# A minibinder against an Amycolatopsis tautomerase

Target, a tautomerase enzyme from Amycolatopsis: MCTLEVELIQALTDAIGDVYGEQFSRLAGVDLIGIPRRRRGTGGVAGNDEVLVTLNLREGAYRVPDAQARLITAITDRVVGALGEDVRDRVVVTLTATPGGYIGTGGKVA

Starting binder, 66 residues: DETLVATISNVRGDQVEAAISLLRLVADTPEGRRRAAELARELARSMSPRAQRRFRSHPEYRSVTS

Predicted complex (target, then binder):
């Protein structure tokens, strides 16, 4: 029931740690969303079976050498480790960056 | 049959602590020490004045920018 979800949260957190270290990964939040395949479309056609992972970091984190490639590899490997090798070619990773001043916590710019 | 969509965000928590962790990671190699100073200055510019003062006072910042 919740065992796979616990494993996925840990795996994705560990992927962040693989690139940035354990201290950095303690700040990572992970949300898991199960979406029926028929509610996922590509090019106007329902039935998308991809595993989609979107990572958002403060923009400075991407200045670590080779960070983008390392993140894509680490996230993919950890997802495959939790879900099985057959999903590897269906794992899609997107990376986004948030500039300074664009993050708020408790109503205040953090 | 469900599919997975996951979001990961590392935008919460203390921005100074996060920046220090990045500096330690980059400065851990010889070629990285030069980049660490540049990264440190860039990270500071993206912070509020209060956070900048705390960050620039940290031993890790001072170590890589001296």
């Amino acid at each position: 029931m919740c065992t796979l979800e616990v494993e996925l949260i840990q795996a994705l957190t560990d992927a962040i740690g693989d690139v940035y270290g354990e201290q950095f990964s303690r700040l990572a939040g992970v949300d898991l969303i199960g979406i029926p395949r028929r509610r996922r479309g590509t090019g106007g056609v329902a039935g998308n079976d991809e595993v989609l992972v979107t990572l958002n970091l403060r923009e400075g984190a991407y200045r670590v050498p080779d960070a983008q490639a390392r993140l894509i590899t680490a996230i993919t490997d950890r997802v495959v480790g939790a879900l099985g090798e057959d999903v590897r070619d269906r794992v899609v990773v997107t990376l986004t960056a948030t500039p300074g001043g664009y993050i708020g916590t408790g109503g205040k710019v953090a | 049959d469900e599919t997975l969509v996951a979001t990961i965000s590392n935008v919460r928590g203390d921005q100074v602590e996060a920046a220090i962790s990045l500096l330690r990671l980059v400065a851990d190699t010889p070629e990285g020490r030069r980049r660490a100073a540049e990264l440190a200055r860039e990270l500071a510019r993206s912070m509020s004045p209060r956070a900048q003062r705390r960050f620039r006072s940290h031993p890790e910042y001072r170590s890589v920018t001296s």

The binder's first strand runs between two target strands, making backbone hydrogen bonds to Gly29 through Ile35 on one side and Leu52 through Asn56 on the other. Its first helix lies against the target's Tyr20, Gln23 and Phe24, and its second reaches the target's Gly60 and Arg63.

All structures and binding effects described here come from computation, and none has been measured. Each mutant is compared with the parent, the best design up to that point.

## The strand and the first helix

L4I/I8T is a far poorer predicted binder than the starting design. In the parent, binder Leu4 packs against the target's Leu8, Leu32 and Val51, while binder Ile8 sits among the target's Leu12, Ile16, Val53, Leu55 and Ile75. The mutant cannot be placed reliably, so its contacts are unknown. A smaller, polar threonine probably suits that hydrophobic pocket badly, though the altered branching at position 4 may also matter.

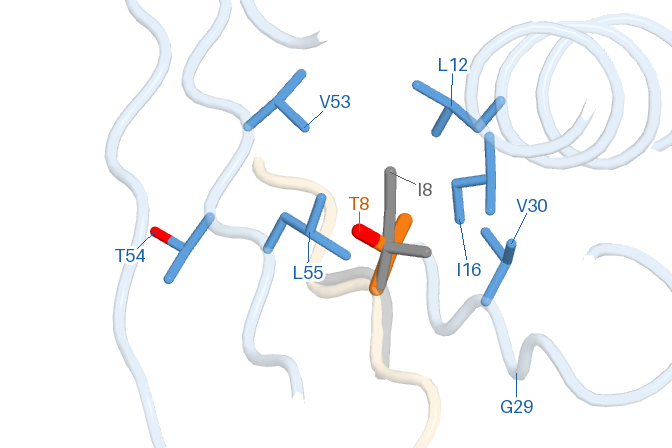
I8T among target Leu12, Ile16, Val53 and Leu55, with the old side chain gray, the new one orange and target residues blue. The close-ups each come from a single predicted structure, whose polar contacts are dashed; the discussion ignores those that don't recur across predictions.

With E2Y/E17R, predicted binding is weaker. Binder Glu2 rests on the target's Gly34 and Ile35 in the parent, and Glu17, in the first helix, only grazes the target's Gln23. Both mutations remove a negative charge, but the modelled complex is too uncertain to show why it fares worse.

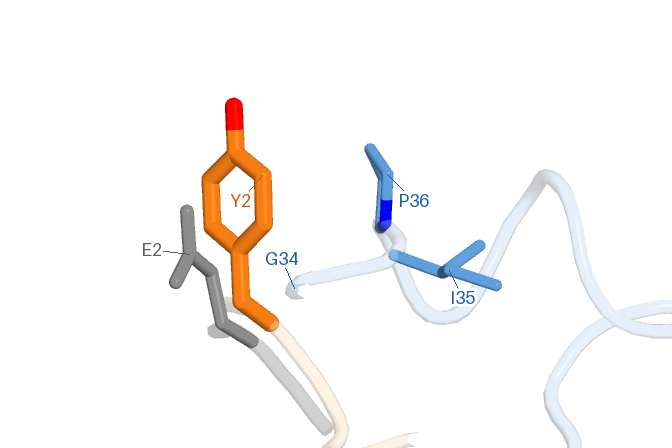
E2Y beside target Gly34, Ile35 and Pro36.

E17K/L25G leaves predicted affinity about level, and the parent stays. Binder Lys17 reaches the target's Leu27, while Gly25 gives up nearly all of leucine's packing against the target's Tyr20 and Val64. Nearby, binder Arg12 gains a backbone hydrogen bond to target Leu27 as binder Asn10 leaves that residue. Gains and losses may cancel, or the large side chain at 25 may contribute little.

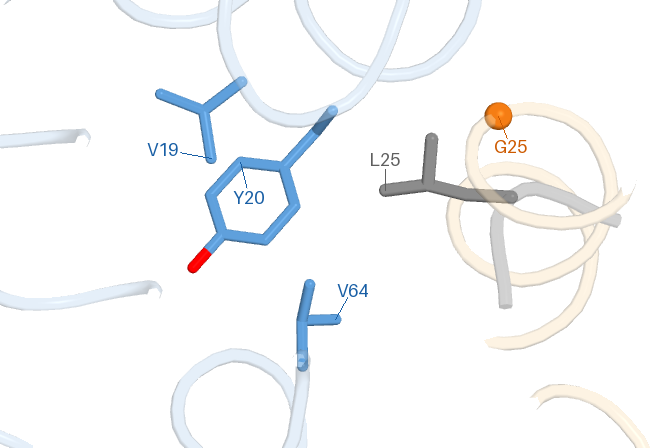
L25G near target Val19, Tyr20 and Val64.

## The loop after the strand and its surroundings

Predicted affinity rises with V11R/S46D, which becomes the parent. Binder Val11 lay against the target's Asn56, Leu57 and Ile103. Arg11 instead lies over target Ala28 and Gly29, forms a salt bridge with target Asp31 and, like neighboring Arg12, bonds to the backbone of target Leu27. In the second helix, Asp46 replaces a serine that had little contact and presses against the target's Glu59, despite their like charges. The rearranged loop and its charge pair seem the likelier source of the gain, but neither mutation is tested alone.

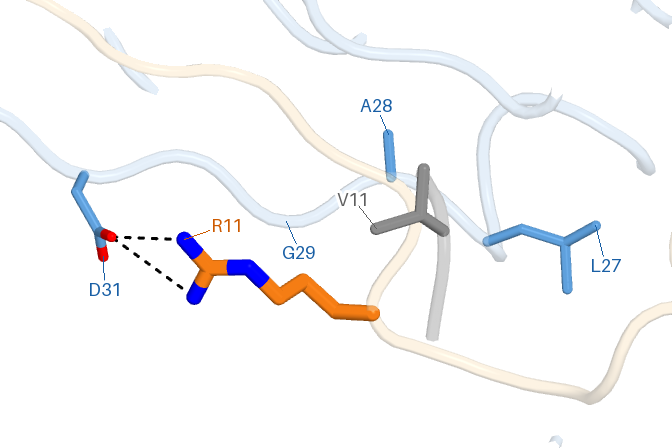
V11R with target Leu27, Ala28, Gly29 and Asp31, the old binder superimposed on the new pose.

S9L/A18F makes predicted binding much weaker. In the binder's strand, Leu9 keeps the backbone bond to target Gly29 and adds contact with target Asn56. In the first helix, Phe18 packs against the target's Phe24, Arg58, Gly60 and Ala61, a region that alanine scarcely reached. The added bulk may crowd the interface, and binder Arg45 now sits near the like-charged target Arg63.

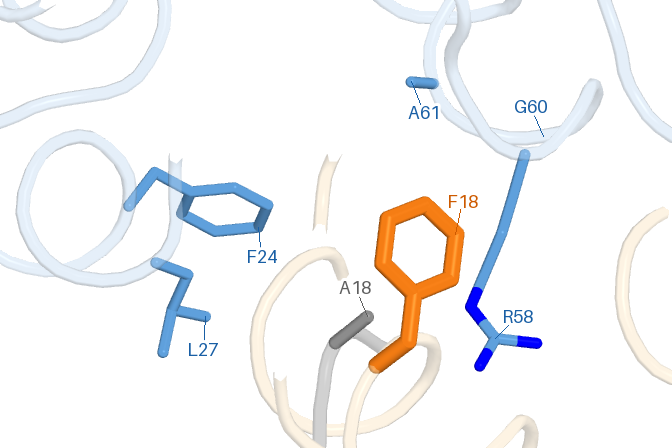
A18F amid target Phe24, Leu27, Arg58, Gly60 and Ala61.

E2R/N10Q is a poorer predicted binder. At the start of the binder's strand, Arg2 retains contact with target Gly34, bonds to its backbone and reaches target Pro36. At the other end, Gln10 packs against target Leu57 and Arg58 and bonds to the latter's backbone, where asparagine made only glancing contact. These added contacts do not explain the decline.

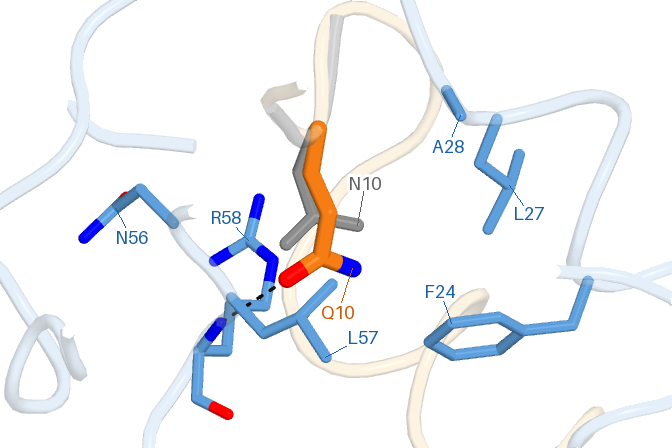
N10Q near target Phe24, Leu27, Asn56, Leu57 and Arg58.

## Hydrophobic patches and helix edges

For L22N, predicted affinity falls. Binder Leu22, in the first helix, packs against the target's Tyr20, Phe24 and Ala61. Asparagine keeps Ala61 and picks up target Val64, but loses both aromatic rings. Since this is the only mutation, it suggests that the aromatic patch favors a hydrophobic partner over a polar amide.

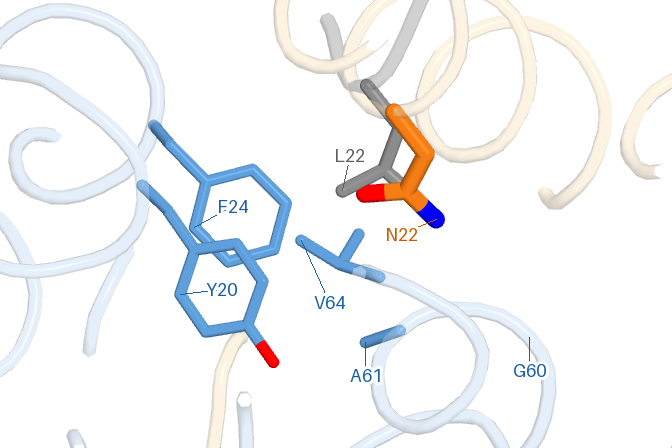
L22N beside target Tyr20, Phe24, Ala61 and Val64.

L4M/R35K also has weaker predicted binding. Binder Met4 preserves the strand's backbone pairing and the packing against target Leu8 and Val51, but loses target Leu32. In the second helix, Lys35 fails to hold the contact arginine made with target Pro65. Either loss could be responsible, so even these conservative swaps may give up useful shape.

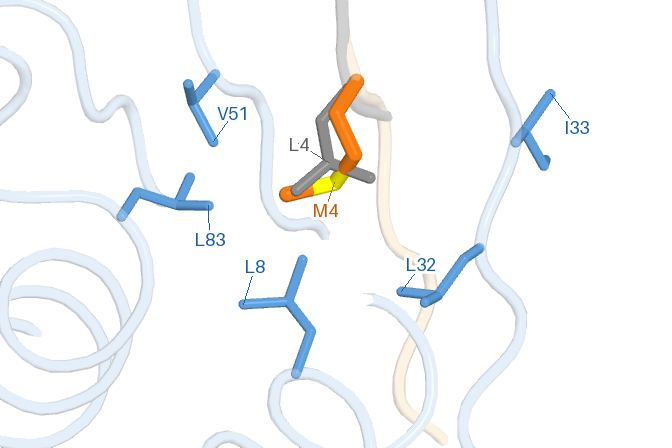
L4M with target Leu8, Leu32, Val51 and Leu83.

Predicted affinity falls sharply with Q15D. Binder Gln15, at the start of the first helix, makes a backbone hydrogen bond to the target's terminal Ala110, whereas Asp15 lies against target Leu27. The binder's loop also loses the Arg11 salt bridge to target Asp31, the Arg12 bond to target Leu27 and the Asp14 contact with target Ala110. A short, charged side chain here appears to unsettle the whole loop.

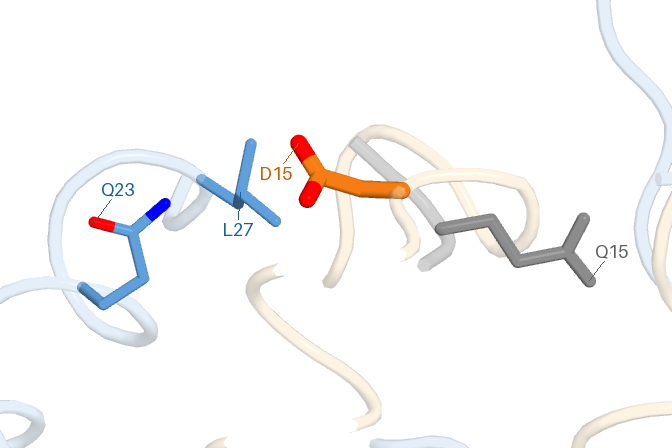
Q15D near target Gln23 and Leu27, the old binder superimposed on the new pose.

T7A/L25A is a better predicted binder and takes over as parent. Binder Ala7 keeps the strand's backbone bond to target Asp31. Ala25 still touches target Tyr20, though it no longer reaches target Val64. Elsewhere, binder Thr3, Val5 and Asn10 gain packing against target Arg40, Ile33 and Ile103, respectively. Smaller side chains may let the binder settle closer, although the credit cannot be divided. As with the earlier glycine, position 25 seems to manage without leucine's bulk.

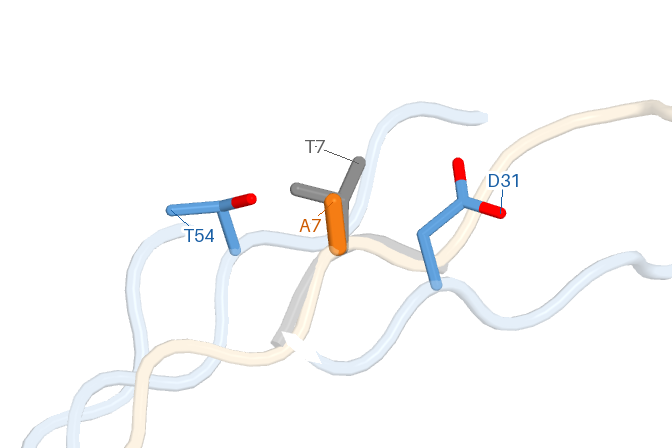
T7A beside target Asp31 and Thr54.

With S21L, predicted binding is stronger, and the mutation is carried forward. Binder Ser21 already touches the target's Gln23 and Phe24 from the first helix. Leucine keeps both and extends to target Leu27, while binder Arg24 packs less against target Gln23. Covering the target's phenylalanine and leucine with a larger nonpolar side chain plausibly accounts for the gain.

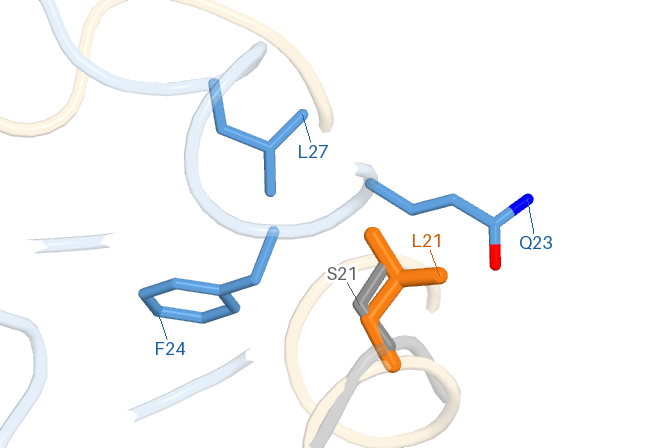
S21L against target Gln23, Phe24 and Leu27.

## Charged and polar positions around the rim

R11Y/Q15V lowers predicted affinity. Binder Tyr11 only brushes the target, giving up arginine's salt bridge to Asp31, backbone bond to Leu27 and packing on Gly29. Binder Val15 keeps the backbone bond to target Ala110 and adds contact with target Arg58. The contacts point toward position 11, consistent with the earlier gain when arginine arrived, though the valine may share the cost.

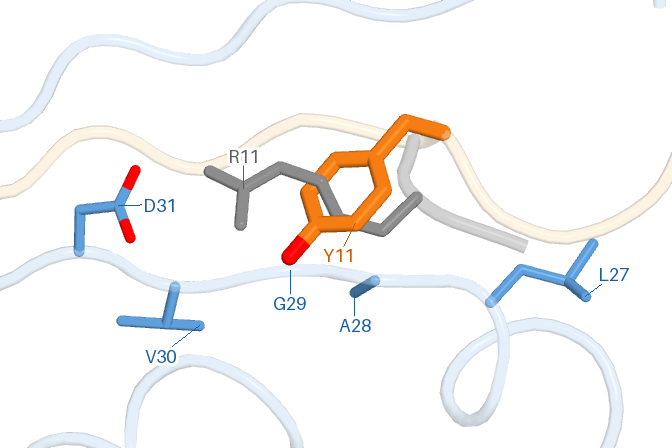
R11Y near target Leu27, Gly29 and Asp31.

E17K, now on its own, is a poorer predicted binder. Neither glutamate nor lysine at this helix position holds a lasting contact with the target. Farther off, binder Thr3 stops packing against target Arg40, and binder Asp46 loses a salt bridge that it makes with target Arg63 in this parent. Any effect seems indirect, and may depend on the background, since E17K made no net difference when paired with L25G.

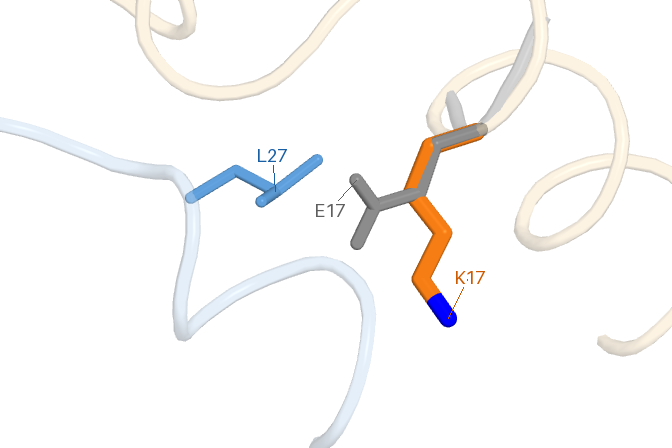
E17K shown with target Leu27.

Predicted binding is far weaker for R35K/L39N, both in the second helix. Binder Arg35 only skims target Pro65 in this parent, and lysine has no stable contact. Binder Leu39 packs against target Arg63, which asparagine hardly reaches. Losing that nonpolar contact is a plausible cause, but R35K has now appeared in two mutants that fared worse and cannot be cleared.

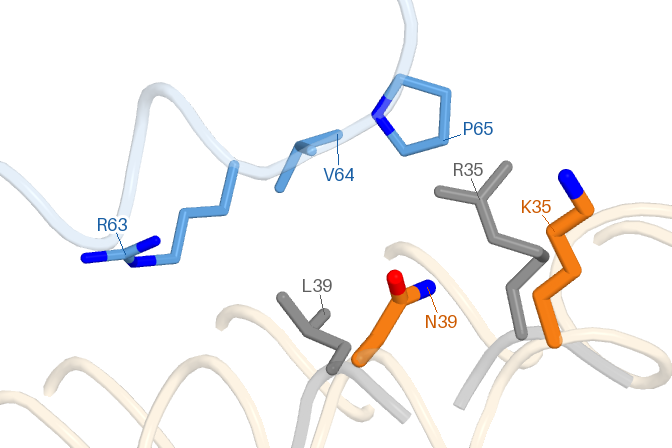
L39N and R35K near target Arg63, Val64 and Pro65.

With D14V, predicted affinity falls. Both side chains at this binder loop position touch target Ala110, so the local contacts offer no explanation. At a distance, binder Asp46 trades its salt bridge with target Arg63 for a backbone bond to target Gly100, and binder Thr3 loses its packing on target Arg40. The binder may be sitting slightly differently.

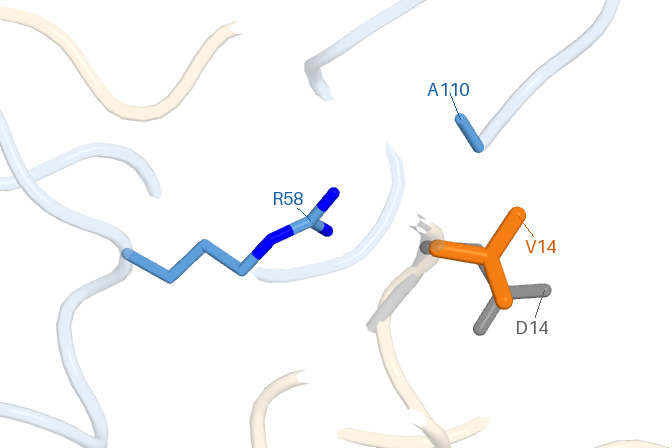
D14V beside target Arg58 and Ala110.

R24Y/E42Q leaves predicted binding essentially unchanged, and the parent is kept. In the first helix, binder Tyr24 loses arginine's hydrogen bond to target Gln23. In the second, Gln42 packs against target Arg63, which glutamate barely reached in this parent. The effects may offset each other, or both may be minor.

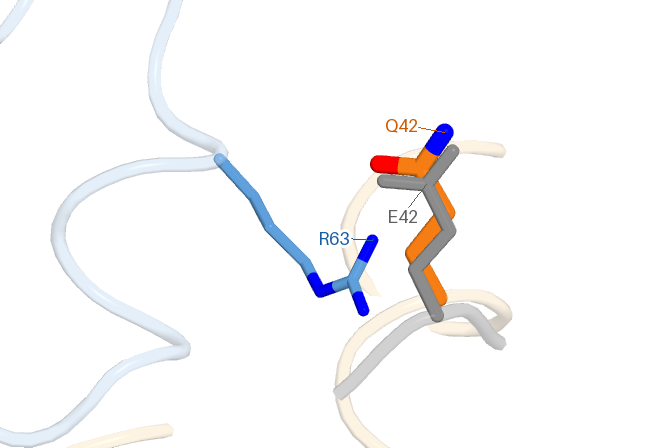
E42Q next to target Arg63.

G13D/L43N is a much poorer predicted binder. Asp13, in the binder's loop, gains a salt bridge with target Arg58 and contact with target Leu27, but neighboring Arg12 loses its backbone bond to that leucine. Binder Asn43 touches target Gly60 as leucine did, while the distant Thr3 and Leu4 lose contacts with target Arg40. The loop may need glycine's flexibility, or the second helix may need its hydrophobic leucine.

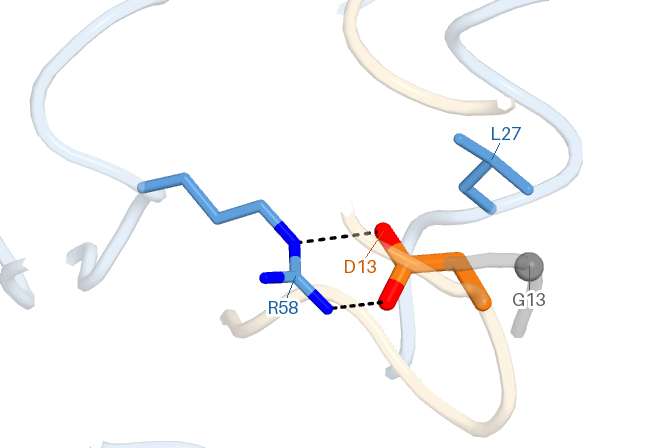
G13D beside target Leu27 and Arg58.

## What the predictions favor

The best design carries T7A/V11R/S21L/L25A/S46D. It is a far better predicted binder than the starting design, and its interface is modelled with confidence.

Its sequence: DETLVAAISNRRGDQVEAAILLLRAVADTPEGRRRAAELARELARDMSPRAQRRFRSHPEYRSVTS

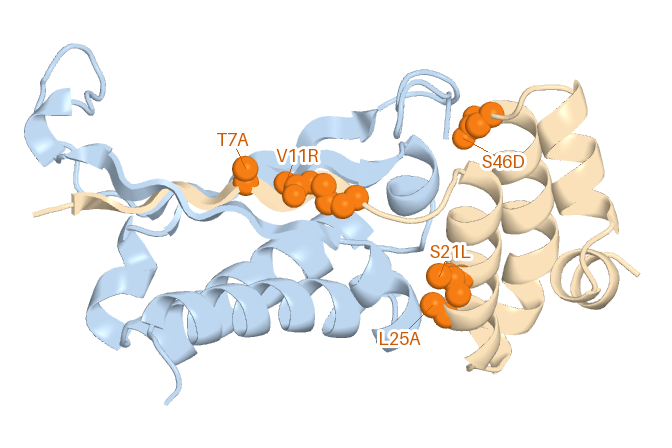
The final complex, with the target pale blue, the binder pale orange and side chains that differ from the start as orange spheres.

The predictions favor a binder strand paired on both edges with the target's strands, with Leu4 and Ile8 filling hydrophobic pockets. In the following loop, they favor Arg11 reaching target Asp31, with the binder's backbone bonded to target Leu27 and Ala110, and Gly13, Asp14 and Gln15 left in place.

On the binder's first helix, the clearest preferences are for leucines at 21 and 22, covering the target's Tyr20, Phe24 and Leu27. Alanine suffices at binder positions 7 and 25. The second helix keeps Leu39 and Leu43 against target Arg63 and Gly60, with Asp46 pairing with that arginine, though none of these is tested alone.

The predictions argue against polar replacements for the binder's packing leucines and isoleucine, aspartate at 15 and, less certainly, added bulk at 9 and 18. New contacts do not ensure stronger predicted binding, particularly when the loop loses its existing hold on the target.